# Fitting a nanobody to a mixed hydrophobic and charged surface

How can one binder cover hydrophobic side chains, pair with a strand's backbone and satisfy charges of both signs? This site asks for all three, and burying a polar group without a partner costs energy. The target is an aldolase/citrate lyase family protein from Trebonia sp., possibly a single domain of it.

Target sequence: MDSEYRPRRTCMSVPASSERFLAKARELAADEVMLDLEDSVAPAAKDTARDLAVGALKAGGWDGRLVAVRINGASTPWAYKDVIAVVEGAPGAVDSLVLPKVTSPSAVSWLDLLLGQAEQVAGLPPGA

Starting nanobody: QVKLEESGGGSVQAGGSLRLSCAASGHLRPIYKMGWFRQVPGKEREGVARINTVDGSTWYADSVRDRFTISQDNAKNTVYLQMNSLKLEDTAIYYCTLWFLTVSLGPGPNEVWGQGTQVTVSS

Folding the sequences together gives this model.
């Protein structure tokens, strides 16, 4: 069996609303850290968590770990702001965006289109 | 389909130097990061070096930090790994990797890997 040659990835989730957990996330022994804006963050804290996540991405210190951001669901009023803030506020810093609670392919298509637009605004070159 | 062209591997005596290159093509989205992992057969892959292609910031594994230097030529979508003061323990298959920003529904692969190039350090 050749499973030992496949990428092995563990992912630890932290709520982005907590500066303490964001600081501790840099010490985690996981291959990937997910900064969560969604289920672990109360509605009243969503805007603050977004700003804190962008700040944590800009500050670095992830020591080769991959960093994901779980954004709010596509049906919520926070989702588009989450995408724009992360991509434009910390361009190149995040490795993946996780879209929760997908109920149709149109949500994925919407996010992919918005992401491309935000990348253009952030000055990121298109593909080669 | 994304293509990674790796070069520069080979054999060298301990204390010597090698320079790896990796050029990316065929991608439809911005490349956010490029870098290398390495693997000794029978062991898990480990990250070696990474560069943020947007702002130029770098990361190095502790075992290589003062000996290896990663750099980029954005006009060519190419990164280089200058490996100096090579040690026997640097012997491994070195894999070029690149990252796009991906949309995912949960944990999963979000990087592209090259075929790998052998680096062998002898005493």
């Amino acid at each position: 069996m050749d499973s030992e040659y496949r990428p092995r990835r563990t992912c630890m989730s932290v709520p982005a609303s907590s500066e303490r957990f964001l600081a501790k996330a840099r010490e985690l022994a996981a291959d990937e850290v997910m900064l969560d804006l969604e289920d672990s963050v109360a509605p009243a804290a969503k805007d603050t968590a977004r700003d804190l996540a962008v700040g944590a991405l800009k500050a670095g210190g992830w020591d080769g770990r991959l960093v994901a951001v779980r954004i709010n669901g596509a049906s919520t009023p926070w989702a588009y702001k989450d995408v724009i803030a992360v991509v434009e506020g910390a361009p190149g810093a995040v490795d993946s965006l996780v879209l929760p609670k997908v109920t149709s392919p149109s949500a994925v298509s919407w996010l992919d289109l918005l992401l491309g637009q935000a990348e253009q605004v952030a000055g990121l070159p298109p593909g080669a | 389909q994304v293509k990674l062209e790796e070069s520069g591997g080979g054999s060298v005596q301990a204390g010597g130097s090698l320079r790896l290159s990796c050029a990316a093509s065929g991608h439809l989205r911005p490349i956010y990061k490029m870098g290398w992992f390495r693997q000794v057969p029978g062991k898990e892959r480990e990250g070696v070096a990474r560069i943020n292609t947007v702002d130029g910031s770098t990361w190095y594994a502790d075992s290589v930090r003062d000996r290896f230097t990663i750099s980029q030529d954005n006009a060519k979508n190419t990164v280089y790994l200058q490996m100096n003061s090579l040690k026997l323990e640097d012997t491994a298959i070195y894999y070029c990797t690149l990252w796009f920003l991906t949309v995912s529904l949960g944990p999963g692969p979000n990087e592209v890997w090259g075929q790998g190039t052998q680096v062998t350090v002898s005493s």

Numbering runs sequentially along each chain, without an antibody scheme. Each step mutates the best nanobody so far, the incumbent. However plausible they look, the structures and binding effects here are predictions, not measurements.

## Step 1: R29L and Y32M

What happens when R29L and Y32M make CDR1 more hydrophobic?

Result: The variant ranks far worse. Binder R29 forms salt bridges with target D112 and E119, while binder Y32 hydrogen-bonds to that same E119. Neither replacement can serve these acids, which may explain why no reliable binding pose emerges.

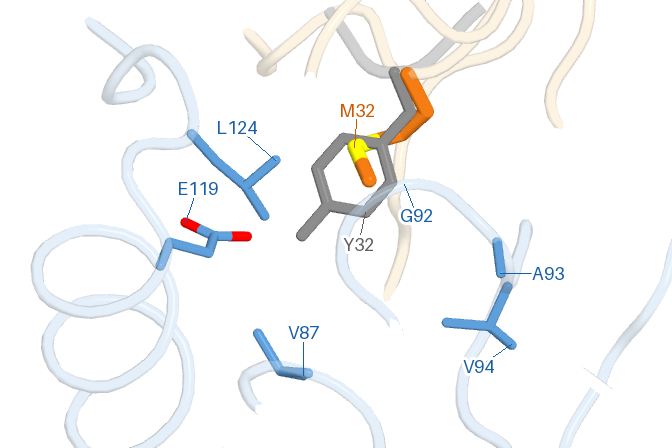
Y32M near target G92, E119 and L124, with the old side chain gray, the new one orange and target residues blue. Here and below, any dashes link polar atoms that lie close in one sampled model; the discussion ignores those that don't recur across predictions.

## Step 2: F100L

Does F100L, removing an aromatic ring from CDR3, matter?

Result: The ranking is essentially unchanged, and the incumbent stays. Both residues only graze target D95, so the ring probably contributes little.

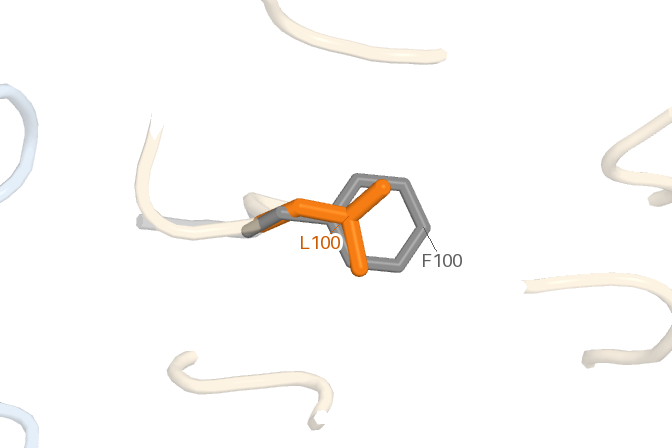
F100L, with no target residue near enough to draw.

## Step 3: G26S

How does CDR1 take G26S, which adds a small polar side chain?

Result: The mutation is computed to be unfavorable. The glycine scarcely meets target A128, and the variant cannot be placed confidently. Contacts do not explain this; perhaps the loop needs glycine's backbone freedom.

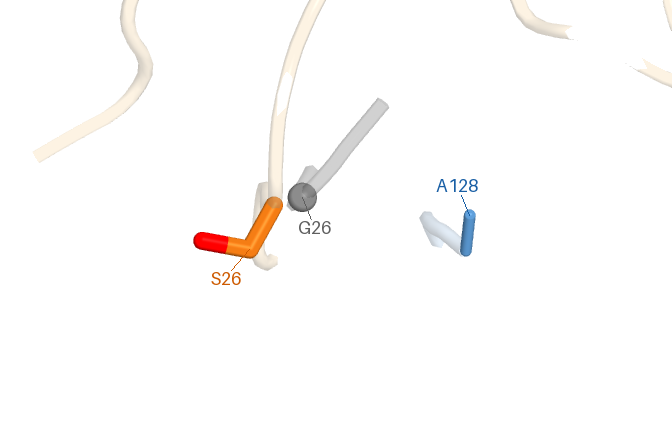
G26S beside target A128.

## Step 4: P30Q and W59H

What follows from P30Q in CDR1 together with W59H in CDR2?

Result: The pair is expected to reduce affinity greatly. The proline rests against target E119, L124 and P125, and the tryptophan against target D63 and G64. The variant's pose is uncertain. Lost packing or loop rigidity could be responsible, but neither mutation can be singled out.

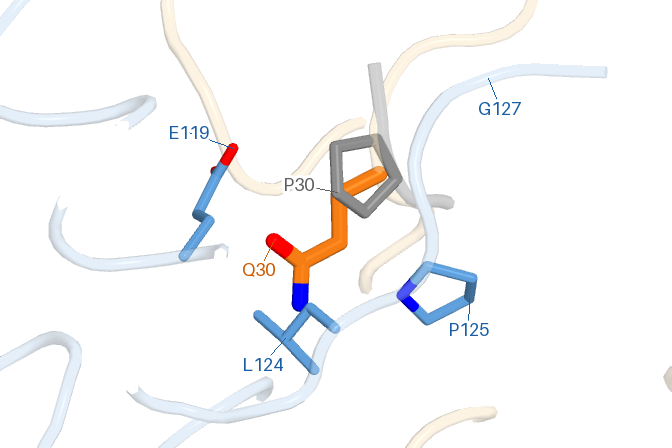
P30Q laid onto the incumbent's pose, near target E119, L124 and P125.

## Step 5: N52F and W99R

Suppose N52F adds a ring to CDR2 while W99R trades one for a charge in CDR3?

Result: This design ranks worse. The asparagine hydrogen-bonds to the backbone of target G92, which a phenylalanine side chain cannot do, and the tryptophan lies against target L66. Either loss might matter, but there is no dependable pose to check.

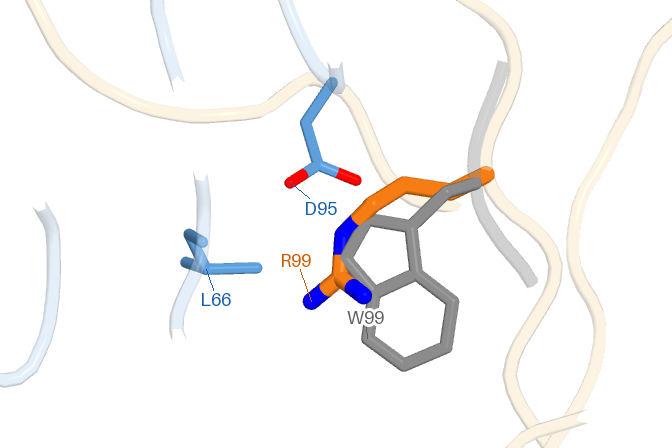
W99R near target L66 and D95.

## Step 6: R29D and L101W

What do a charge reversal in CDR1, R29D, and added bulk in CDR3, L101W, do?

Result: They are computed to be strongly unfavorable. Aspartate would face the acidic target D112 and E119, formerly arginine's partners. Tryptophan may crowd the space that leucine fills among target V94, S96, L97 and L115. Both ideas are inferences, as no convincing pose results.

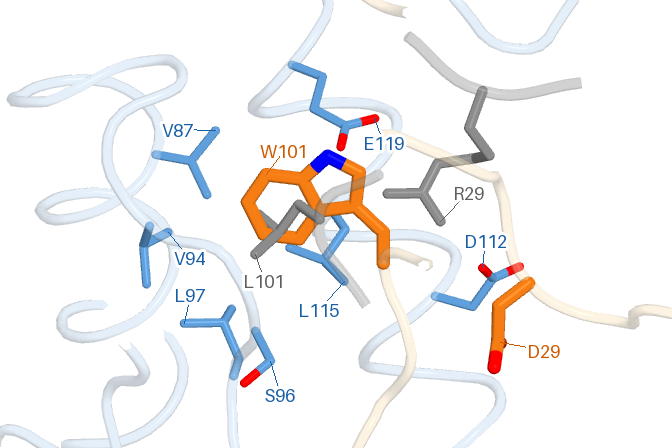
L101W and R29D with target V94, L97, D112, L115 and E119.

## Step 7: T102Q and E111L

How does CDR3 fare when T102Q lengthens a polar side chain and E111L removes a charge?

Result: The modelled interface improves greatly, and both mutations enter the incumbent. Locally there are only losses: binder position 102 gives up its backbone hydrogen bond to target L97, and position 111 its salt bridge to target R9. CDR2 also sheds some contacts.

However, binder V103 now meets target L99, binder S104 adds a hydrogen bond to target L97, and binder P109 settles against target L66. CDR3 may be better seated overall, though the credit cannot be divided between the mutations.

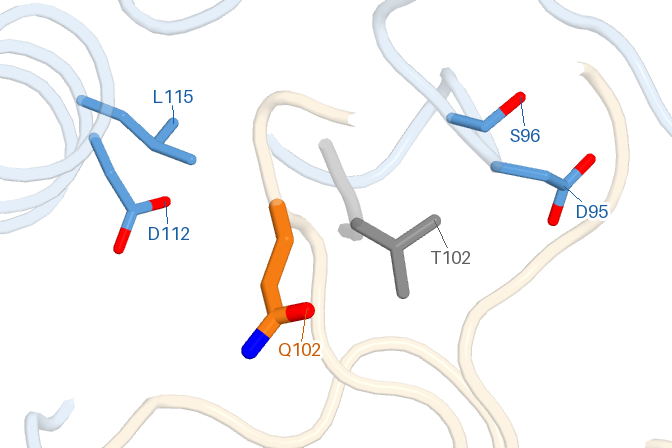
T102Q near target D95, S96, D112 and L115.

## Step 8: L28F and S104R

What comes of two larger side chains, L28F in CDR1 and S104R in CDR3?

Result: The modelled interface deteriorates sharply. Binder position 28 stays peripheral. The arginine keeps serine's backbone pairing with target L97 and L99 and gains a salt bridge to target E32, but approaches the positive target R8. Meanwhile, binder G108 loses its hydrogen bond to that E32, and binder V103 leaves target L99. Repulsion and displacement may outweigh the new bridge.

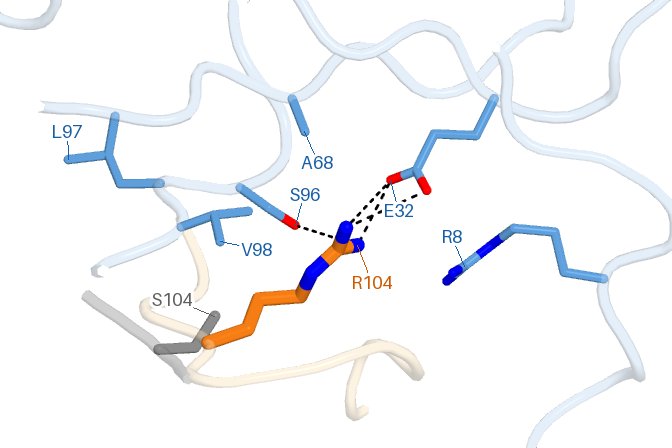
S104R among target R8, E32, S96 and V98.

## Step 9: H27V and L101N

What if H27V makes CDR1 less polar and L101N makes CDR3 more so?

Result: The combination ranks far worse. The histidine lies against target G127 and A128, and the leucine occupies a largely hydrophobic patch, where asparagine would probably be costly to bury. With no trustworthy pose, each mutation's share is unknown.

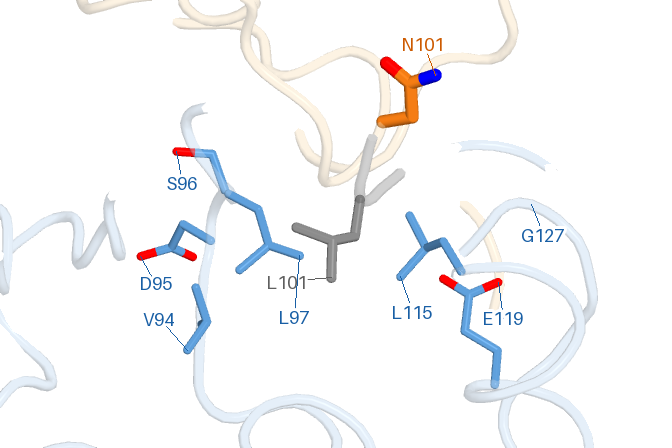
L101N near target V94, L97 and L115.

## Step 10: K33L

Can a neutral side chain stand in for lysine in CDR1, as in K33L?

Result: This single mutation is expected to reduce affinity substantially. The salt bridge to target D95 disappears, and the nanobody docks differently, with the leucine against target T103, S104 and P105. The charge pair seems to help set the binder's orientation.

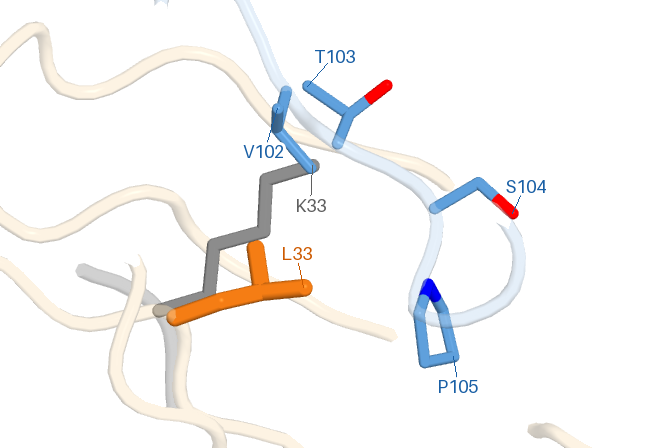
K33L, with the old binder laid onto the variant's pose, near target V102, T103, S104 and P105.

## Step 11: W99H and P109D

How does a more polar CDR3, carrying W99H and P109D, compare?

Result: It ranks worse. Histidine hydrogen-bonds to the backbone of target D95, which tryptophan only brushes, but aspartate gives up proline's packing against target L66. The pose shifts: binder I31 gains contacts, while binder R29 loses its bridge to target D112. The losses apparently dominate.

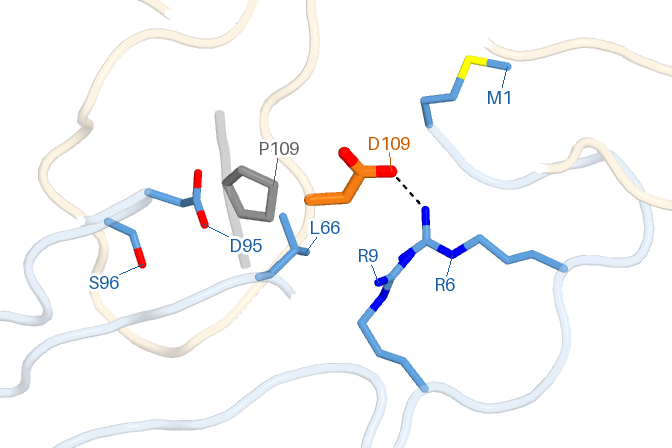
P109D near target R9, L66 and D95.

## Step 12: P109Y

And what of an aromatic residue at that CDR3 position, P109Y, alone?

Result: The modelled interface deteriorates. Tyrosine keeps contact with target L66 and also reaches target E32. Despite other gains, binder R29, V103 and S104 lose interactions with target D112, L99 and L97, respectively. Proline may therefore matter for loop shape as well as packing.

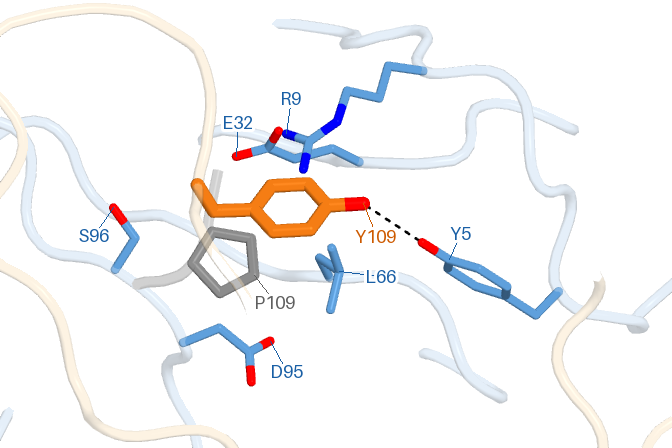
P109Y near target R9, E32 and L66.

## Step 13: K33Y and P109H

What is the effect of pairing K33Y in CDR1 with P109H in CDR3?

Result: The pair is computed to be highly unfavorable. Tyrosine cannot reproduce the salt bridge to target D95, and histidine replaces the proline lying against target L66. The pose is unresolved, but the outcome agrees with the single mutations at both positions.

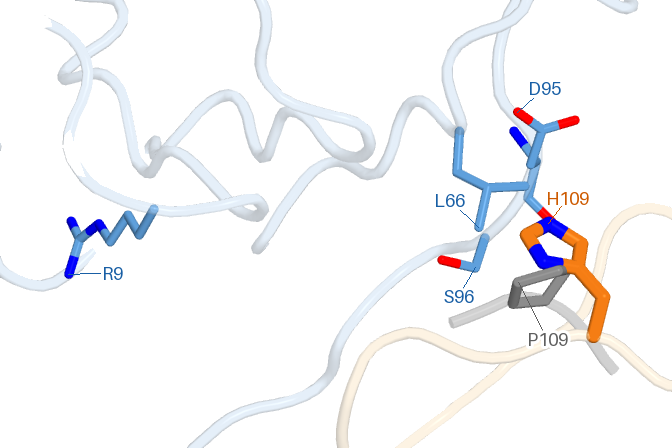
P109H near target R9, L66, D95 and S96.

## Step 14: W59R

Does W59R, putting a positive charge into CDR2, change the balance?

Result: The variant ranks about level and is not adopted. Packing moves from target G64 to D63, while binder R50 trades a hydrogen bond to target G64 for a salt bridge to target E4. These exchanges may roughly cancel.

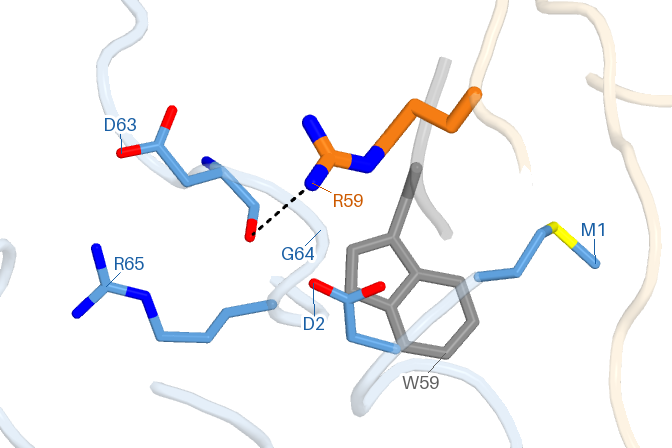
W59R near target D63, G64 and R65.

## Step 15: L101S

What does L101S, a smaller and polar residue in CDR3, do by itself?

Result: It is expected to reduce affinity sharply. Serine is too short to match leucine's packing against target V94, L97 and L115, and no credible pose remains. With no second mutation involved, this position's importance is evident.

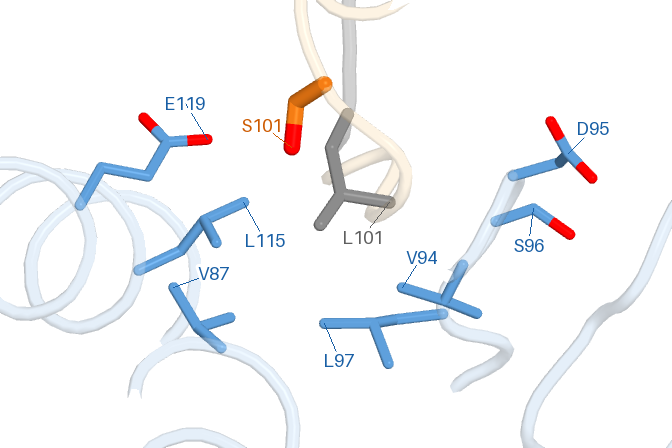
L101S laid onto the incumbent's pose, near target V94, L97 and L115.

## Step 16: G106E

How does CDR3 respond when G106E replaces glycine with an acid?

Result: The mutation is expected to enhance affinity, and it is kept. Like glycine, glutamate hardly touches target V98. The gains lie elsewhere: binder P107 meets target M34, and the backbones of binder G108 and G26 hydrogen-bond to target S96 and A128, respectively. The effect seems indirect, perhaps acting through loop conformation.

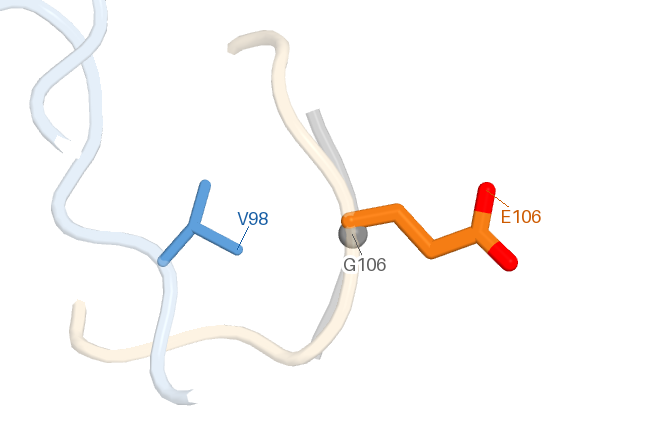
G106E beside target V98.

## The design with T102Q, G106E and E111L

The best design carries these three CDR3 mutations. It ranks far better than the start, and its interface is predicted with confidence. In this model, binder Q102 pairs with the backbone of target L97, and binder L111 rests on target P7.

Final sequence: QVKLEESGGGSVQAGGSLRLSCAASGHLRPIYKMGWFRQVPGKEREGVARINTVDGSTWYADSVRDRFTISQDNAKNTVYLQMNSLKLEDTAIYYCTLWFLQVSLEPGPNLVWGQGTQVTVSS

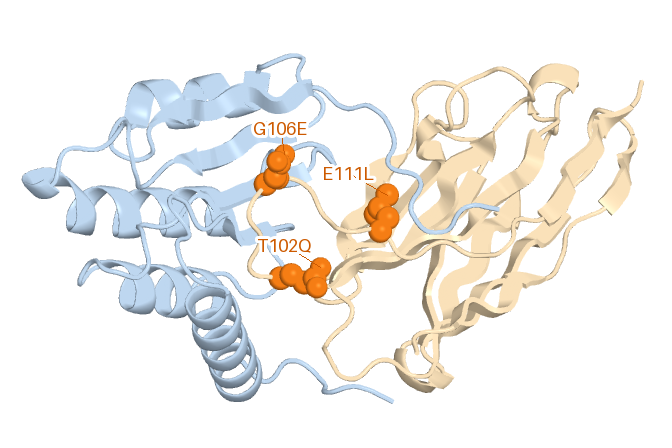
The whole final complex, with the target pale blue, the binder pale orange and the side chains of T102Q, G106E and E111L as orange spheres.

## What does this target want from a binder?

The predictions favor a CDR3 whose backbone at positions 102 and 104 pairs with target L97 and L99, with leucine at binder position 101 filling the adjoining hydrophobic patch. They also favor proline at binder position 109, glutamate at 106, and Q102 together with L111, probably for how they seat the loop.

In CDR1, they favor K33 opposite target D95 and glycine at binder position 26. Binder R29, P30 and Y32 appear to suit the surface around target D112, E119 and L124, though that evidence comes from paired mutations. Binder positions 59 and 100 tolerate arginine and leucine, respectively.

The predictions argue against a small polar residue at binder position 101, a neutral one at 33 and, less certainly, extra bulk at 101 or arginine at 104. A new local contact is best judged by what happens to the rest of the interface.